Scientist: The starting design is a nanobody against a Glycomyces VapC family toxin, from a type II toxin-antitoxin system.

Target: MTDGLELSALGLLDTCTVIDFSEIDRAHLPKISAVCTITMAELEAGPHAARDDTAEEVRRRQRLQWAQVSFPDPLPFDRQAAATYGSAHLLYLSAGRKPRKFFADLLIASVAIANQLPLYTRNAKDFEPLRSMLDIREV

Starting binder: QLQLVESGGGLVQAGGSMRLSCAASGSISNNQMGWHRQAPGKQRELVAAILRRIKLYDDSVKGRFTISRDNTKNTVYLQMNSLKVEDTAVYYCARLSSRKTGLKNYWGQGTQVTVSS

Structure prediction before any mutation:
Amino acid sequence: MTDGLELSALGLLDTCTVIDFSEIDRAHLPKISAVCTITMAELEAGPHAARDDTAEEVRRRQRLQWAQVSFPDPLPFDRQAAATYGSAHLLYLSAGRKPRKFFADLLIASVAIANQLPLYTRNAKDFEPLRSMLDIREV
Amino acid sequence: QLQLVESGGGLVQAGGSMRLSCAASGSISNNQMGWHRQAPGKQRELVAAILRRIKLYDDSVKGRFTISRDNTKNTVYLQMNSLKVEDTAVYYCARLSSRKTGLKNYWGQGTQVTVSS
């Protein structure tokens, strides 16, 4: 019996990990990657934020198209994730952090916690207050 | 103690279809369930997972395989279409464990799928 290997087989990627996906060693990523609708919303906004830089706008549209094909069924920010957000918000306050500064991160983390998935991120320090509720994997 | 029993495997020609079943001895409605496969000389690999209603697939099977769950029958299915010789493997149903909950990994005994050209 292969014990413990399934914890690394499936994971939720945060937005920066999706952006850097091609640069990350596949051995450090889960076998099957998931994303949530918060990440897709951030990717949808990306090209518009770069509208004054044609080359960057094109790069971001290509990334969005790739993500849409690669993650056709993103995990929703649903009622269970919303309920989880309250606990995540409190943990940030207790750690002396401003939850509004980390709003998108907290929404993404809440989806991961609600679905019992490890979160894969380039910036594990941004999620440190959530270690009691969340398996954080830095890549 | 949860028990998982796979069935539905066998011999099929390339391009064919097959449906695997995984009967659980207890409720699986709140569990992450997955199908893994192990080809000769290879490591066991996750090919499909179901999290409540969200279905996730390895790139090698996307568009060809469909995972589903019937919570009233405590059964997980894998519908395999457009089968290829490289899909030949022993297929295992599993409850995917979480380190935070301390839940024990549960595996079935496996069912052989052989795809001939």

How does it sit?

Colleague: All structures and binding effects here are computed, not measured. Numbering is sequential along each chain.

In the binder's CDR2, L51 and L56 rest on target L10, I54 lies against target D73, L75 and P76, and R52 pairs with target D78. Binder E45 and D58 form salt bridges with target K31, while framework L46 covers target A9 and I32. From CDR1 and CDR3, Q32 and K100 hydrogen-bond to the target's backbone.

Scientist: That design is our reference until something beats it. The first round makes the binder mutation L56R, replacing a leucine on target L10. Is it expected to increase affinity?

Colleague: No, a large decrease is expected. The pose shifts, and the arginine lies against target K31 and I32, while binder E45 loses its salt bridge. Putting a positive charge beside that lysine is probably unfavorable.

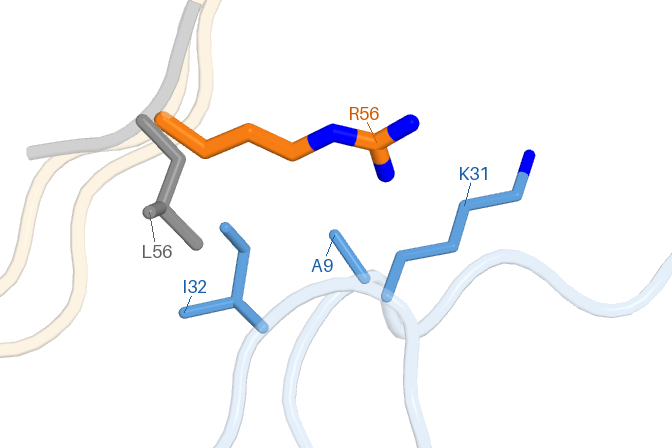
Binder L56R near target A9, K31 and I32, with the old side chain gray, the new one orange and target residues blue. Throughout, dashed lines are the polar contacts of just the one model drawn; the text counts only contacts that most of the models share.

Scientist: Binder K100 hydrogen-bonds to the backbone of target R131 and touches L134 and D135, while binder N105 grazes target D3, G4 and E6. Is binding worse or better with K100E plus N105K?

Colleague: Much worse, by prediction. The binder moves, and neither new residue holds a contact. Reversing the charge near target D135 could hurt, but this round cannot separate the two mutations.

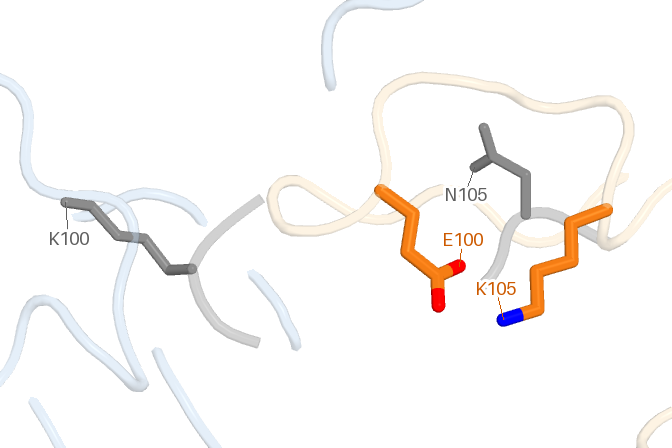
Binder K100E and N105K, with no target residue near enough to draw.

Scientist: Binder L51 sits against target L10 and L117. Should L51F keep, gain or lose binding?

Colleague: It is predicted to lose a great deal. Phenylalanine keeps target L10 and reaches L75 and N115, but leaves L117 as the pose changes. The ring may be too bulky for the original fit.

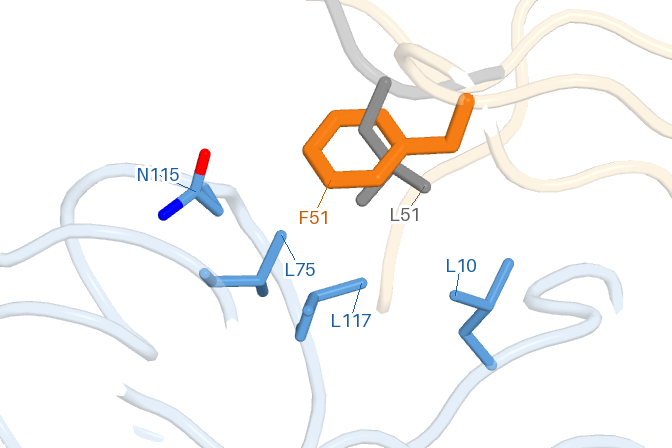
Binder L51F among target L10, L75, N115 and L117.

Scientist: How does L56V with T101N compare with the reference? The leucine contacts target L10, and the threonine only brushes target Q116.

Colleague: Its predicted affinity matches the reference closely, so neither mutation is kept. Valine touches target L10 and I32, plausibly preserving the hydrophobic contact, and the asparagine has no stable partner. The pose shifts and binder E45 loses target K31 here too, so that loss alone need not be costly.

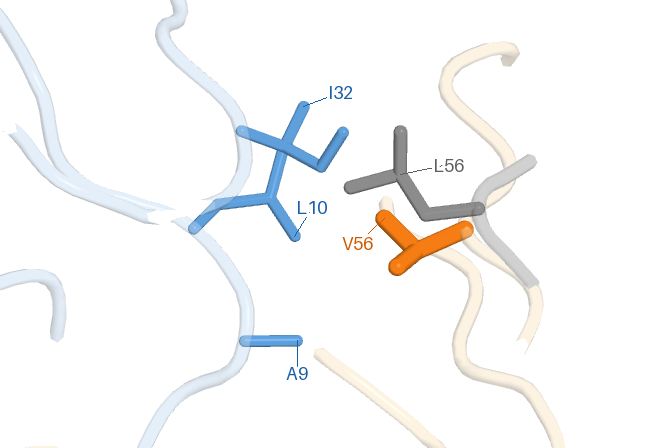
Binder L56V beside target A9, L10 and I32.

Scientist: Does N105Y alone, replacing the asparagine that skims target D3, G4 and E6, improve recognition?

Colleague: No, predicted recognition worsens sharply. The tyrosine finds no lasting contact, and the binder settles differently, its L46 leaving target A9. The asparagine's faint contacts do not explain so large an effect.

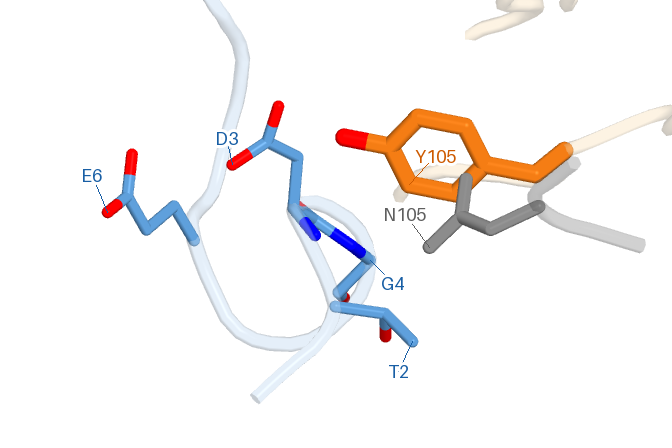
Binder N105Y with target T2, D3, G4 and E6.

Scientist: Binder I54 lies along the target loop at D73, L75 and P76. Is I54Y expected to raise affinity?

Colleague: No, a steep drop is expected. In a shifted pose, tyrosine touches target L10, A34, D73 and L75 and hydrogen-bonds to the D73 backbone, but gives up P76. The added contacts apparently do not make up for the compact isoleucine's fit.

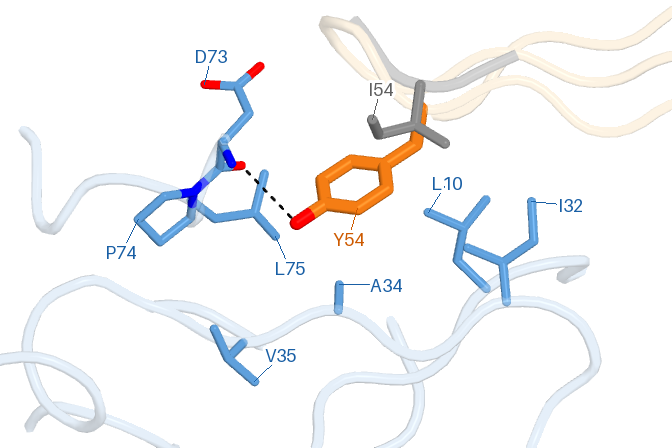
Binder I54Y amid target residues including L10, A34, D73 and L75.

Scientist: Back to binder L56, on target L10, and binder N105, at the edge of the target's acidic N-terminal stretch. Is binding worse or better with L56I plus N105D?

Colleague: Worse, as modelled. The pose changes, with isoleucine on target L10 and I32 and aspartate just reaching target L7. Valine makes the same contacts without evident harm, so I suspect the aspartate, perhaps repelled by that acidic stretch, though it is not tested alone.

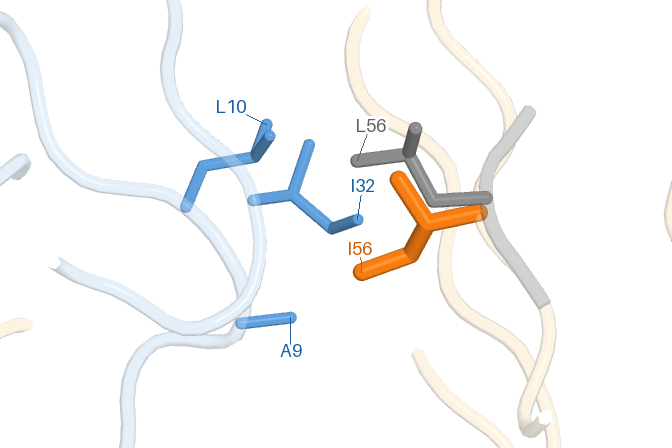
Binder L56I next to target A9, L10 and I32.

Scientist: Binder Y57 makes only glancing contact with target I32. Is Y57W likely to keep, gain or lose binding?

Colleague: The prediction is a loss. Tryptophan touches the same residue just as lightly, so the contacts offer no explanation.

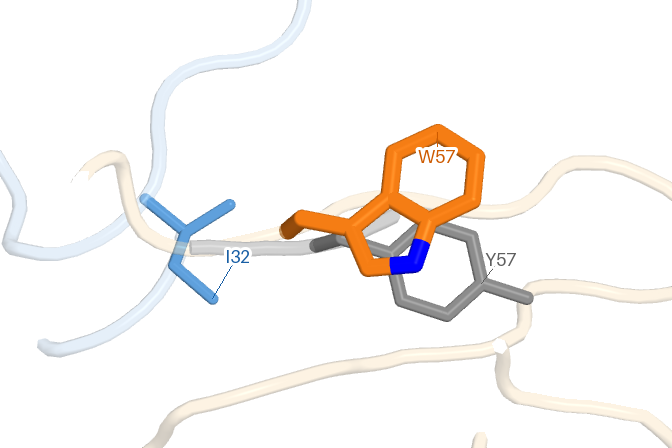
Binder Y57W near target I32.

Scientist: How does L51W, replacing the leucine on target L10 and L117, compare with the reference?

Colleague: It falls far short in predicted affinity. No reliable pose emerges, so I cannot assign contacts. Together with phenylalanine, it suggests that this site has little room for an aromatic ring.

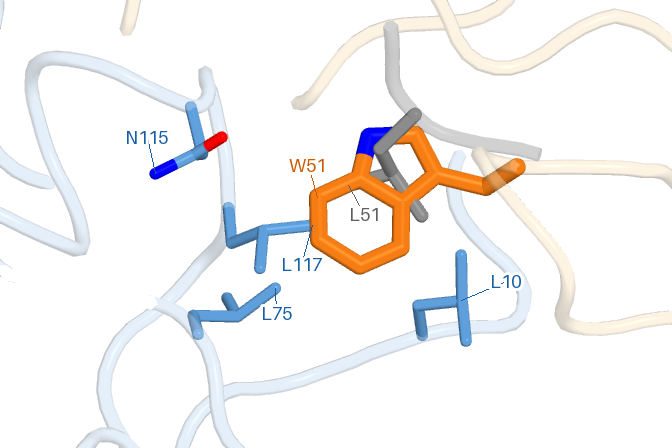
Binder L51W with target L10, L75, N115 and L117.

Scientist: Binder K55 brushes target D73, as binder N105 does target D3, G4 and E6. Does K55T with N105T improve recognition?

Colleague: No, computed recognition is far poorer. Binder T55 holds no contact, while T105 hydrogen-bonds to the backbone of target L5 and leans on L7. The accompanying change of pose may outweigh that new bond, but neither mutation can be singled out.

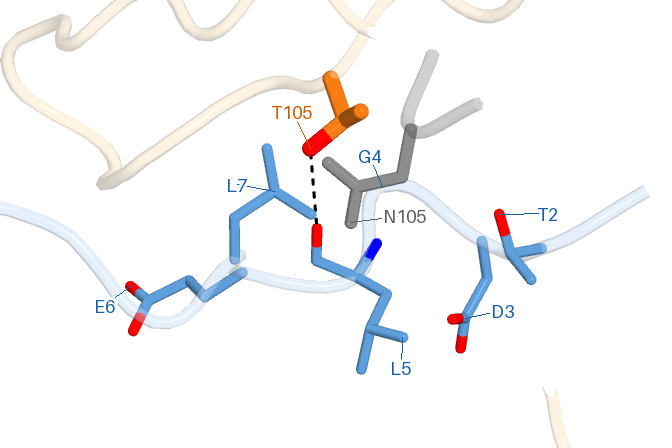
Binder N105T along target residues T2 to L7.

Scientist: Binder S97 just reaches target L7. Is S97R expected to increase affinity?

Colleague: No, essentially no change is expected, and the reference stays. The arginine forms a backbone-to-backbone hydrogen bond with target L7, which makes no use of its charge. Binder K55 gains a backbone hydrogen bond to target D73 while binder K100 loses its bond to target R131, so the changes may cancel.

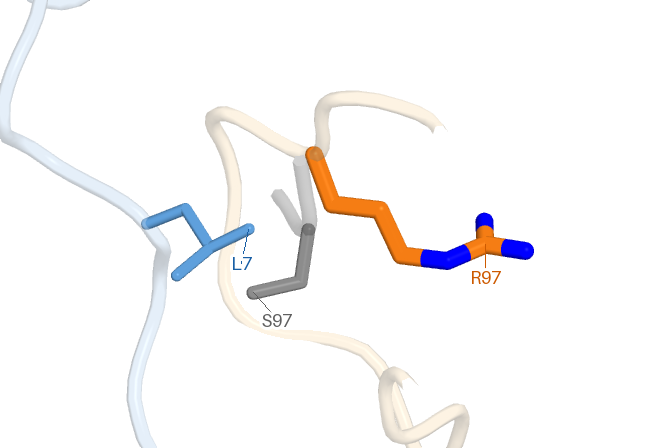
Binder S97R beside target L7.

Scientist: Binder R99 rests on target L7, near the like charge of target R137. Is binding worse or better with R99V plus N105K, which again replaces the asparagine skirting the target's N-terminus?

Colleague: It is predicted to be worse. The binder repositions, with valine on target Q116 and lysine on target L5 and E6. Any relief from charge repulsion seems insufficient. Every variant altering binder N105 has fared poorly, so the valine may not be responsible.

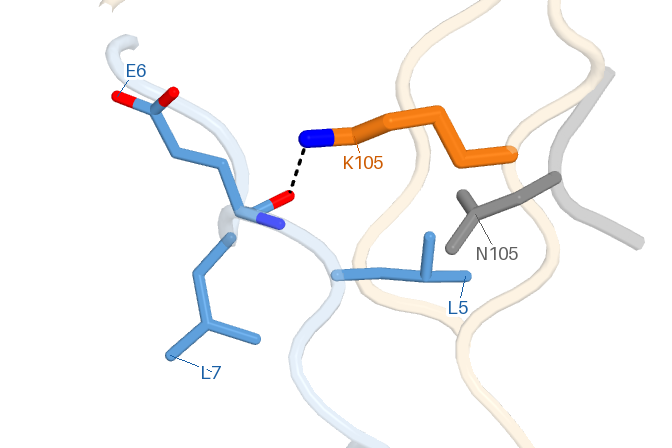
Binder N105K near target L5, E6 and L7.

Scientist: Should L51I keep, gain or lose binding? It replaces the leucine against target L10 and L117.

Colleague: It is expected to gain, and it becomes the reference. Isoleucine retains both contacts and adds target L75 and N115. Hydrogen bonds also appear from binder K55 to target D73 and from binder S98 to the backbone of target Q116. Branching nearer the backbone probably fills this largely hydrophobic site without the bulk of a ring.

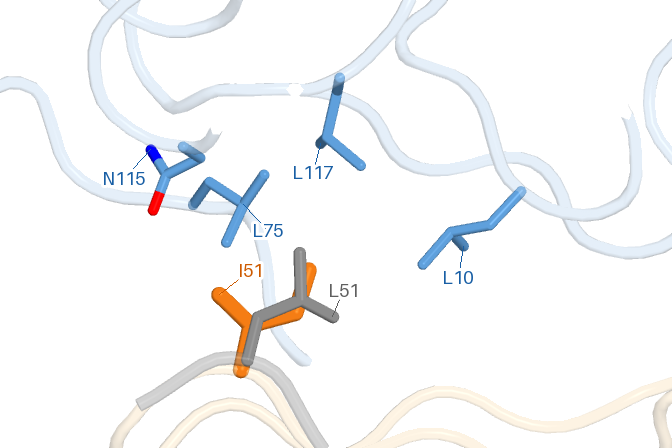
Binder L51I among target L10, L75, N115 and L117.

Scientist: With L51I in place, binder Q32 hydrogen-bonds to the backbone of target N115, and binder S97 has no firm contact. How does adding Q32R and S97G compare with the reference?

Colleague: It outperforms it in predicted affinity, and both mutations carry forward. Arginine keeps the hydrogen bond and also lies against target Q116, while glycine grazes target L7. Binder D58 gains packing against target K31, though binder S98 loses its bond. The longer arginine or the more flexible glycine could be helping; their shares are unresolved.

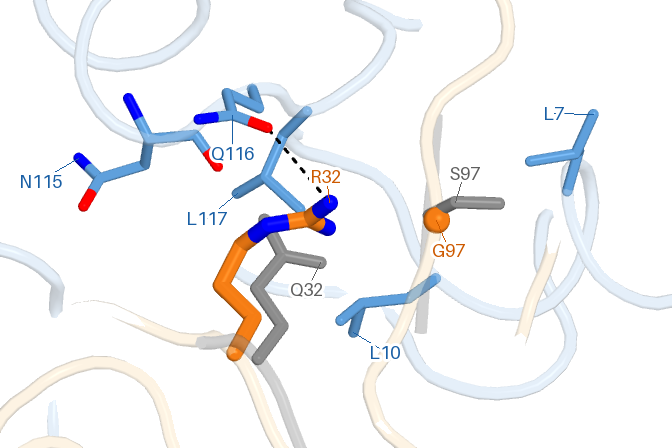
Binder Q32R and S97G with target L7, L10, N115, Q116 and L117.

Scientist: Binder R52 forms a salt bridge with target D78 and hydrogen bonds with target Q80 and N115. Does R52S improve recognition?

Colleague: No, predicted recognition is about the same, so arginine stays. Serine maintains none of those contacts. Perhaps they only just repay the cost of stripping water from the polar groups involved.

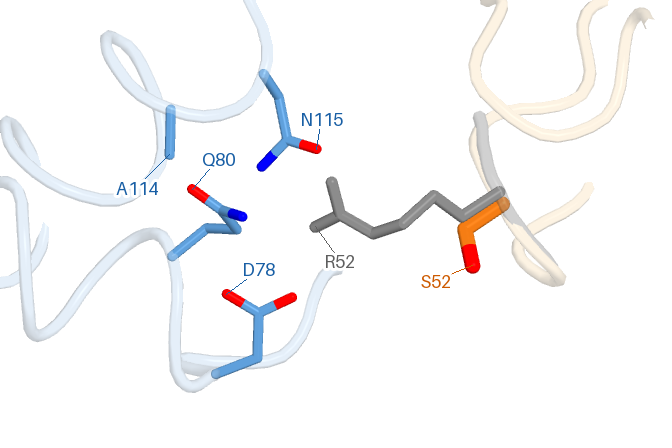
Binder R52S near target D78, Q80, A114 and N115.

Scientist: Which design is best overall?

Colleague: The one carrying Q32R, L51I and S97G. Its interface is confidently modelled, and its predicted binding is far better than the start's.

Final binder: QLQLVESGGGLVQAGGSMRLSCAASGSISNNRMGWHRQAPGKQRELVAAIIRRIKLYDDSVKGRFTISRDNTKNTVYLQMNSLKVEDTAVYYCARLGSRKTGLKNYWGQGTQVTVSS

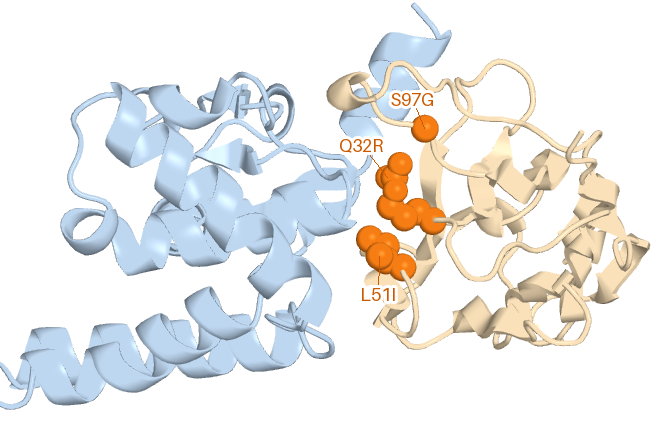
The whole final complex, with the target pale blue, the binder pale orange and side chains that differ from the start as orange spheres.

Scientist: So what does this target want from a binder?

Colleague: The predictions favor compact aliphatic side chains in CDR2: isoleucine at 51 against target L75, N115 and L117, isoleucine at 54 along the target's D73 to P76 loop, and leucine, or perhaps valine, at 56. They also favor binder R32, against target N115 and Q116, when paired with binder G97.

Around that core, the best design retains binder E45 and D58 against target K31, binder L46 on target A9 and I32, and binder K100 on the backbone of target R131. None of these is tested alone, and binder R52 shows that a well-connected residue can be replaceable.

In the binder, the predictions argue against aromatic rings at 51 or 54, arginine at 56 and tryptophan at 57. They also favor keeping asparagine at 105, however little it appears to touch.